# Mutating a nanobody against a Ferrovibrio ferritin-like protein

The surface this nanobody covers is helical and rich in glutamate, with a few nonpolar and basic side chains among the acids. It belongs to the target, a ferritin-like domain-containing protein from Ferrovibrio. Every structure and effect on binding described here comes from computation, not experiment.

Target sequence: MANESLHDLLVADLQYLYFADRQLKKAFPKFARAATSDSLKRLCEEGVEYTAERLERLETVFDALDVNPRAKTSHGMKGLIEEARQVAEKDLASGVKDAALLAAIQRISHYGIASYGTAAAYADAVGEKKAARILAKSLREKKEADEEMTEMAETEINPAALEGEDEEYE

Starting nanobody sequence: QVQLVESGGGLVRTGGSLRLSCAASGSILSSNNVKWYRQAPGLQREWIATIFKGGSTNYASSVEGRFTGSRENEETVYLYLNNLEPEDTAVYYCEVYIYSESRAYWGQGTQVTVSS

The predicted pose of the binder on its target:
């Protein structure tokens, strides 16, 4: 009976997103402490606030659907967050560690892009227009953050990791 | 040299409104995310809004629903402050981070004072 409708799929996906963003909000402070680059630290610190706003939006969406907000463990998201946490804990050279951490955070972001996009499309299809607009806002924000992470990687973080490797061989 | 200039601050009563501007020449604002911060006396700078290159916006919970950011043109970004409260009294800054330089650029700030 559960998951027999598109509405049931929407609710399930929202519960997975609620789990993911709750875990990510808790994890970002650790990522910030592990990062060396000022820009990556700021990304992680701001990530706490951006994630808090997304969680408030998710609670508004649950209210609009007359569903109690509940987290449901997503194995995929749990795995991606755990990989980022493991990178944060590794004893790596700072430039290489920053590159690995940014990549892990970006993978988490892409899973979120897919999941918010799917949820927004489900909400639109079932006529929940308020929910669809709210989810689409979170989706757009994650896509813009993804573009920012790519620019950070290509123009700052990865070049710095290469330079650090050369300078450390003395 | 990147130079950002904030303007539009002033003294306003509780419940009042202001429009802040962030100006920079060339494509600095259009090519980058623009962030707004504020700093009340004796406190750390507080992030309050991000206006993304693509036009999306995100806000701190303390200002959500009251403040609205928008891009006016290539050289100007606005922050509309509505329903102001005494707790909003602060110097307001806009900021752009240039990743290829690993550097943040800040304006000098504009004072907002909200009286009871």
């Amino acid at each position: 009976m559960a998951n027999e409708s598109l509405h049931d799929l929407l609710v399930a996906d929202l519960q997975y997103l609620y789990f993911a963003d709750r875990q990510l909000k808790k994890a970002f402070p650790k990522f910030a402490r592990a990062a060396t680059s000022d820009s990556l630290k700021r990304l992680c610190e701001e990530g706490v606030e951006y994630t808090a706003e997304r969680l408030e939006r998710l609670e508004t969406v649950f209210d609009a659907l007359d569903v109690n907000p509940r987290a449901k463990t997503s194995h995929g998201m749990k795995g991606l967050i755990e990989e980022a946490r493991q990178v944060a804990e590794k004893d790596l050279a700072s430039g290489v560690k920053d590159a690995a951490l940014l990549a892990a955070i970006q993978r988490i972001s892409h899973y979120g892009i897919a999941s918010y996009g799917t949820a927004a499309a489900y909400a639109d299809a079932v006529g929940e227009k308020k929910a669809a607009r709210i989810l689409a806002k979170s989706l757009r924000e994650k896509k813009e953050a993804d573009e920012e992470m790519t620019e950070m990687a290509e123009t700052e973080i990865n070049p710095a990791a290469l330079e650090g490797e050369d300078e450390e061989y003395e | 040299q990147v130079q950002l200039v904030e303007s539009g601050g002033g003294l306003v009563r509780t419940g009042g409104s202001l429009r802040l501007s962030c100006a920079a020449s060339g494509s600095i604002l259009s090519s980058n995310n623009v962030k707004w911060y504020r700093q009340a006396p004796g406190l750390q700078r507080e992030w309050i809004a991000t206006i993304f290159k693509g036009g999306s916006t995100n806000y701190a919970s303390s200002v959500e629903g009251r403040f609205t950011g928008s891009r006016e043109n290539e050289e100007t970004v606005y922050l509309y402050l509505n329903n102001l409260e005494p707790e909003d009294t602060a110097v307001y800054y806009c900021e752009v981070y240039i990743y290829s330089e690993s550097r943040a650029y800040w304006g000098q700030g504009t004072q907002v004072t909200v009286s009871s």

Residues are numbered sequentially along each chain, not by an antibody convention. The binder meets the target with its three variable loops, CDR1 to CDR3, and part of its framework. Each variant is made by mutating the best binder so far, the incumbent, and is compared with it.

1. Tyr99Lys, in CDR3, is predicted to make a far worse binder. The tyrosine rests against the target's Ser39, Glu148, Glu151, Met152 and Glu156, and hydrogen-bonds to Glu148. Lysine might seem a good match for so many acids, but the variant has no reliably modelled position on the target. A flexible, charged chain probably cannot replace the broad packing surface of the ring. Tyr99 stays.

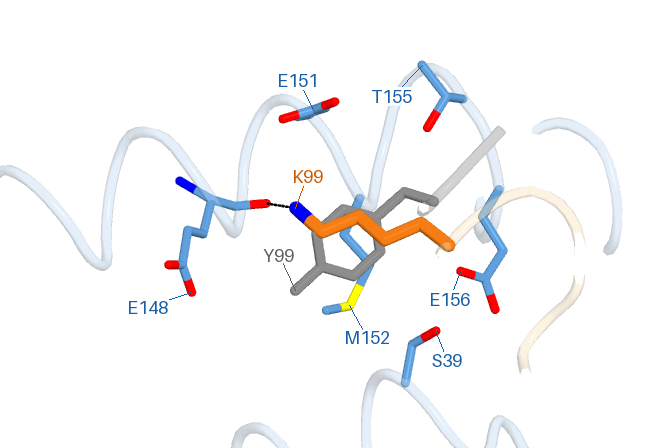
Tyr99Lys beside target Ser39, Glu148, Glu151, Met152, Thr155 and Glu156, with the old side chain gray, the new one orange and target residues blue. In every panel, a dashed line is a polar contact in that particular model; only those that persist from model to model count as bonds in the text.

2. With Tyr97Asn in CDR3, the binder is expected to track the incumbent closely. The tyrosine lies against target Ser39 and Arg42 and hydrogen-bonds to Glu156, whereas asparagine hydrogen-bonds to Arg42. Nearby, binder Ser102 loses its bond to target Glu156, while binder Ser100 gains a backbone hydrogen bond with target Thr155. The gains and losses appear to cancel, and the mutation is not carried forward.

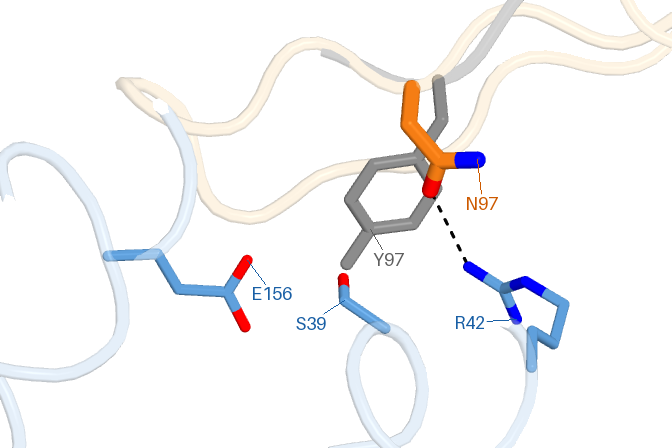
Tyr97Asn with target Ser39, Arg42 and Glu156.

3. The Asn58Trp variant, altered in CDR2, is predicted to bind more strongly than the incumbent. Asparagine touches target Tyr50 and Glu141; tryptophan keeps Tyr50 and reaches Leu43, Glu46 and Ala145. Its large indole ring plausibly helps by covering a relatively nonpolar patch on this charged surface. The neighbours adjust: binder Thr50 moves its hydrogen bond from target Tyr50 to Glu46, and binder Tyr37 loses its own bond to that glutamate. This variant becomes the incumbent.

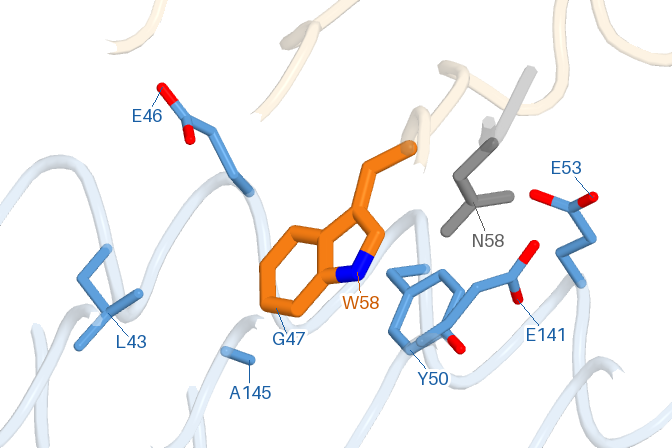
Asn58Trp among target Leu43, Glu46, Gly47, Tyr50, Glu53, Glu141 and Ala145.

4. Under Gly54Pro, in CDR2, predicted affinity falls sharply. Glycine only grazes target Glu144, and proline makes no lasting contact, so little is lost directly. Elsewhere, binder Trp58 gains contacts, but binder Phe52 leaves target Glu148 and binder Thr50 loses its bond to target Glu46. Proline restricts the backbone and lacks an amide hydrogen, so it may distort a loop shape that glycine permits. Gly54 is retained.

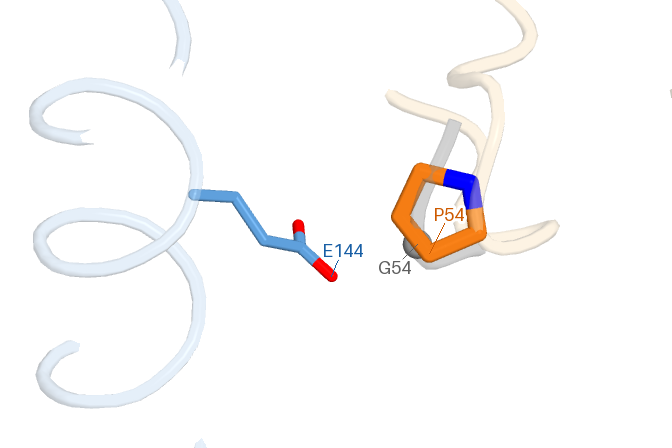
Gly54Pro with target Glu144.

5. The computed consequence of Asn33Ser, in CDR1, is stronger binding. Both asparagine and serine hydrogen-bond to target Glu148, so that contact alone does not explain the gain. In CDR2, binder Gly54 and Gly55 acquire backbone hydrogen bonds to target Glu144, while in CDR3 Tyr99 loses touch with target Thr155. The shorter side chain may let CDR2 settle more closely against the helix. Ser33 joins Trp58 in the new incumbent.

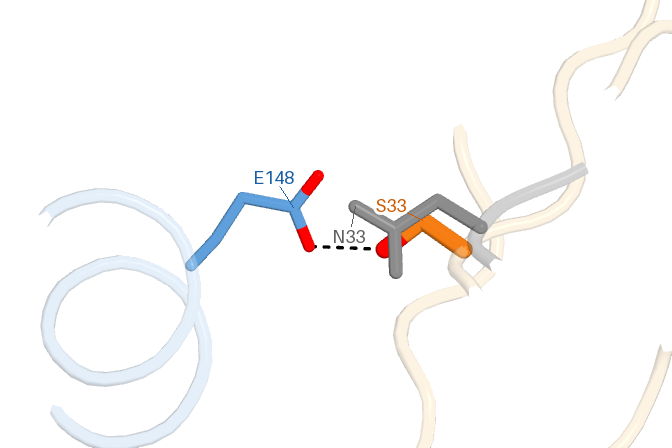
Asn33Ser with target Glu148.

6. The modelled outcome of Arg103Lys, in CDR3, is essentially no change in binding. Neither side chain makes a persistent contact with the target, and both carry a positive charge. A conservative exchange away from the contact surface probably leaves the interface undisturbed. The incumbent keeps Arg103.

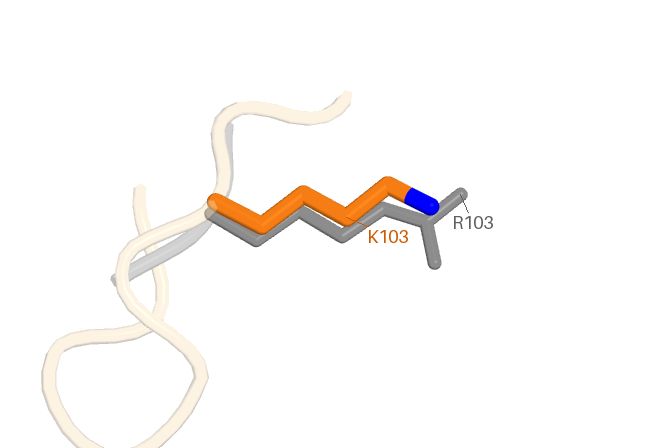
Arg103Lys, with no target residue near enough to be drawn.

7. Phe52Val, in CDR2, gives what is predicted to be a much poorer binder. The phenyl ring lies across target Glu144, Ala145 and Glu148, and with valine no dependable binding arrangement emerges. Glutamate has nonpolar carbons beneath its charged tip, so even an acidic stretch of helix can support a ring. Valine is hydrophobic too, but probably too short to span this site. Phe52 stays.

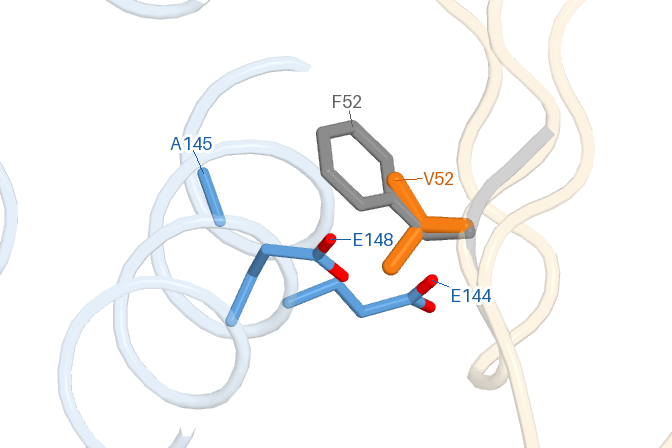
Phe52Val laid onto the earlier design's pose, with target Glu144, Ala145 and Glu148.

8. With Phe52Tyr included, the binder is expected to fall far short of the incumbent. Tyrosine still lies against target Glu144 and Ala145, but no longer against Glu148. Binder Trp47 and Thr50 also lose contacts with target Glu46, and binder Gly55 loses its backbone bond to target Glu144. The added hydroxyl may be hard to accommodate, shifting the ring and its neighbours. An aromatic ring alone seems insufficient, and phenylalanine is kept.

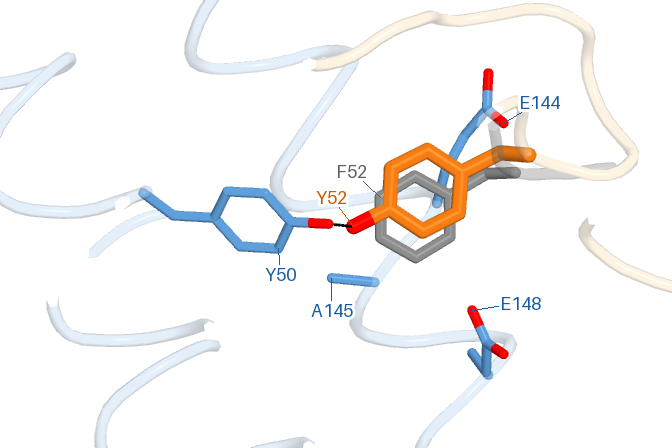
Phe52Tyr with target Tyr50, Glu144, Ala145 and Glu148.

9. The Ser56Tyr variant, altered in CDR2, is modelled as binding far more weakly than the incumbent. Serine touches target Glu141 and holds Glu144 through backbone and side-chain hydrogen bonds. Tyrosine spreads over target Arg140, Glu141 and Glu144 and bonds to Glu141, but its position no longer hydrogen-bonds to Glu144, nor does binder Gly54. New salt bridges from binder Glu64 to target Arg57 and Lys137 do not compensate. The close fit around Glu144 appears to matter more than wider contact, and Ser56 remains.

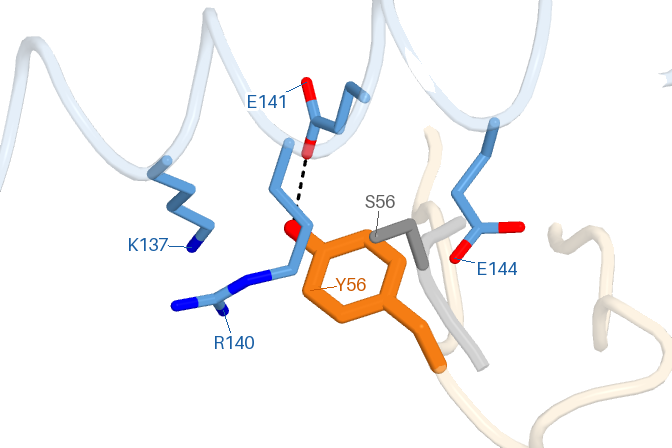
Ser56Tyr with target Lys137, Arg140, Glu141 and Glu144.

10. Under Thr57Glu, also in CDR2, computed affinity goes down. Both residues merely brush target Glu141, although binder Thr50 loses its hydrogen bond to target Glu46 in the variant. The direct contacts explain little. One possibility is that an added negative charge is repelled by the acidic surface even without close contact. The mutation is dropped.

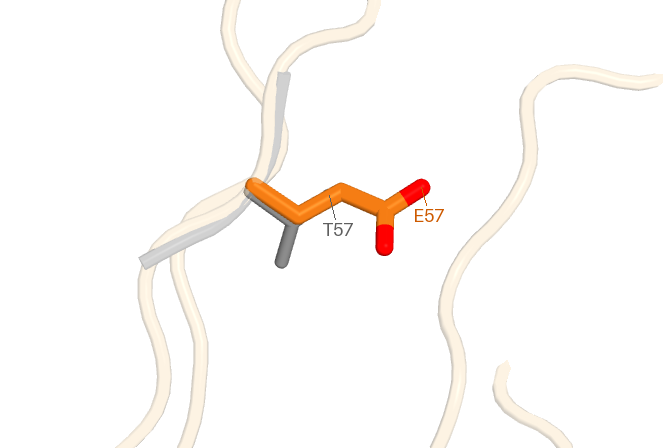
Thr57Glu, with no target residue close enough to appear.

11. The predicted consequence of Tyr99Gly, in CDR3, is greatly weakened binding. Glycine removes the side chain that lies against target Met152 and its neighbours and bonds to Glu148, and the binder can no longer be placed with confidence. The loop may also become more flexible. Together with the lysine result, this suggests that the tyrosine's packing and hydrogen bond help anchor CDR3. The incumbent is unchanged.

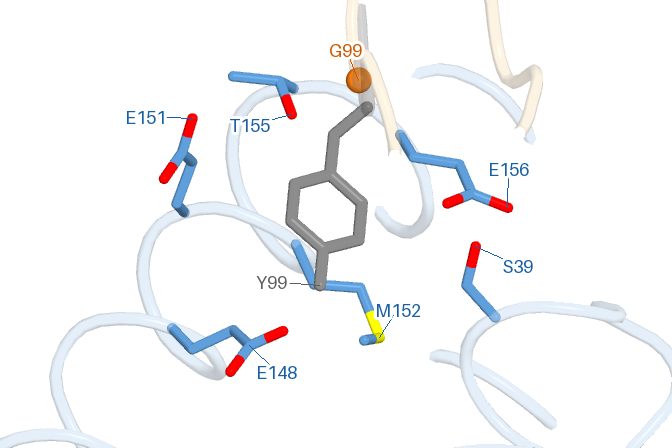
Tyr99Gly with target Ser39, Glu148, Glu151, Met152, Thr155 and Glu156.

12. The modelled outcome of Glu95Lys, in CDR3, is a large loss of binding. Glutamate forms a salt bridge with target Arg42, whereas the lysine variant finds no convincing bound arrangement. Reversing the charge presumably turns attraction into repulsion, especially as binder Lys35 already sits near that arginine. The local partner seems to count for more than the overall acidity of the surface. Glu95 is kept.

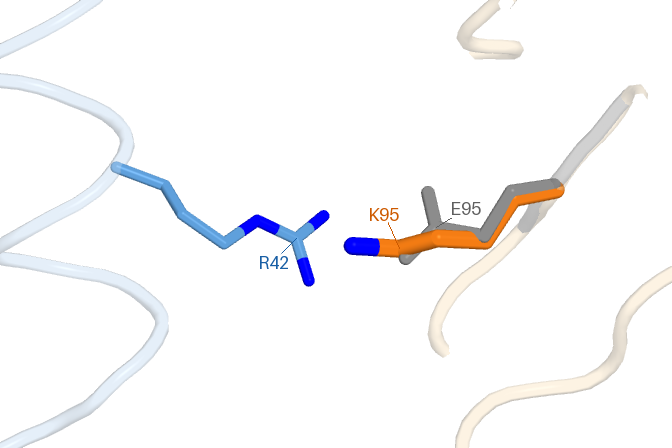
Glu95Lys laid onto the earlier design's pose, with target Arg42.

13. Thr50His, in CDR2, is predicted to make a better binder. Threonine hydrogen-bonds to target Glu46. Histidine preserves that bond, rests against the same glutamate and also bonds to target Glu148. With its longer reach and two ring nitrogens, histidine appears well suited to bridging acids from separate stretches of the target chain. His50 enters the incumbent alongside Ser33 and Trp58.

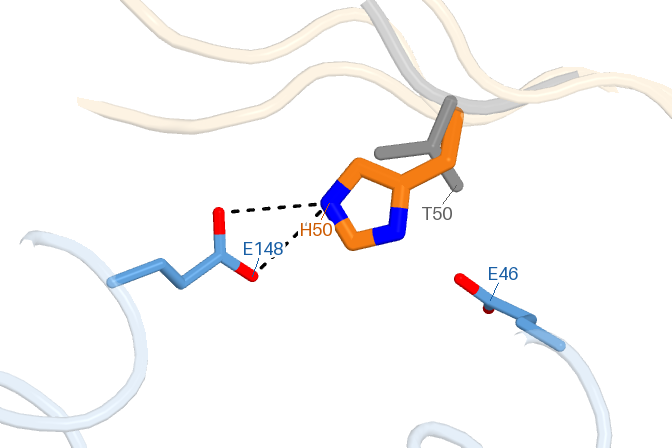
Thr50His with target Glu46 and Glu148.

14. With Phe52Gly in CDR2, the binder is expected to underperform the incumbent by a wide margin. The ring's contact with target Glu144, Ala145 and Glu148 shrinks to a faint touch on Glu144. Binder His50 loses its bond to target Glu148, and binder Gly55 its bond to target Glu144; new contacts elsewhere do not make up the difference. With valine and tyrosine also disfavored, the site seems to need phenylalanine's particular size and nonpolar edge. Phe52 is retained.

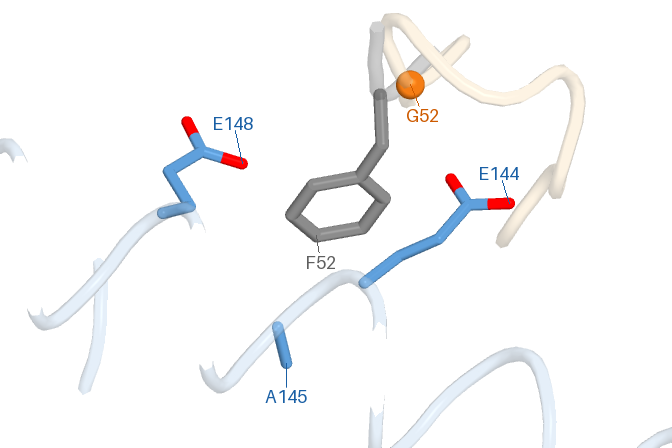
Phe52Gly with target Glu144, Ala145 and Glu148.

15. The Ser56Arg variant, altered in CDR2, is predicted to bind much more weakly than the incumbent. Serine fits against target Glu141 and Glu144 and hydrogen-bonds to the latter. Arginine could in principle pair with either acid, yet no trustworthy model of the complex results. As with tyrosine, the likely difficulty is bulk where the loop runs close to the helix. Ser56 stays.

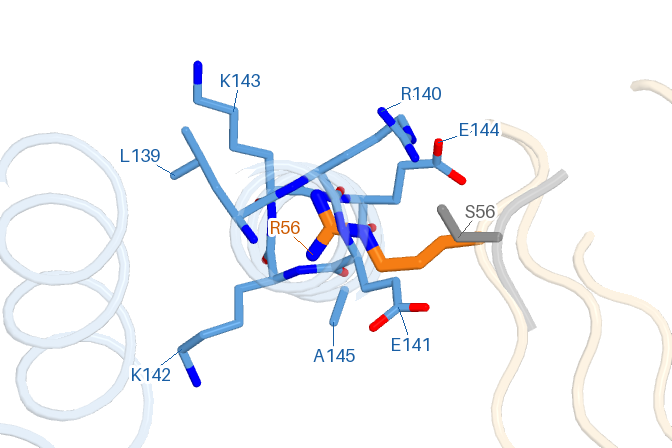
Ser56Arg laid onto the earlier design's pose, with target residues Leu139 through Ala145.

The best design overall carries Asn33Ser, Thr50His and Asn58Trp. It is predicted to bind far better than the starting nanobody, and its interface is modelled with confidence.

Final nanobody sequence: QVQLVESGGGLVRTGGSLRLSCAASGSILSSNSVKWYRQAPGLQREWIAHIFKGGSTWYASSVEGRFTGSRENEETVYLYLNNLEPEDTAVYYCEVYIYSESRAYWGQGTQVTVSS

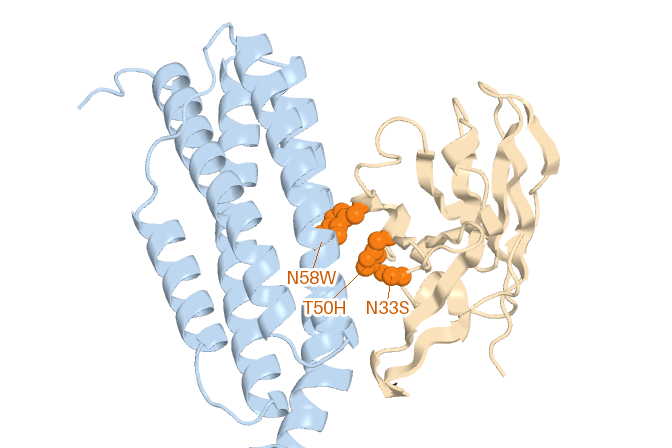
The whole final complex, with the target pale blue, the binder pale orange and the side chains that differ from the start as orange spheres.

Against this target, the predictions favor well-fitted rings supported by close hydrogen bonds to glutamates. On the binder, that means tryptophan at position 58 to cover target Leu43, Tyr50 and Ala145, phenylalanine at 52 to lie across target Glu144, Ala145 and Glu148, and tyrosine at 99 beside target Met152. Binder positions 97 and 103 appear more forgiving, though each has only one substitution to judge by.

For polar contacts, the predictions favor binder histidine at 50 to link target Glu46 and Glu148, serine at 33 to bond with target Glu148, and glutamate at 95 to pair with target Arg42. They also favor a compact CDR2, with Gly54 and Ser56 hydrogen-bonding to target Glu144.

They argue against proline at binder position 54, bulk at 56, an acid at 57, a smaller or hydroxylated side chain at 52, and loss of the ring at 99. Positive charge is no shortcut on this acidic surface: introduced at binder position 56, 95 or 99, it replaces a residue with a specific fit, and predicted binding falls sharply.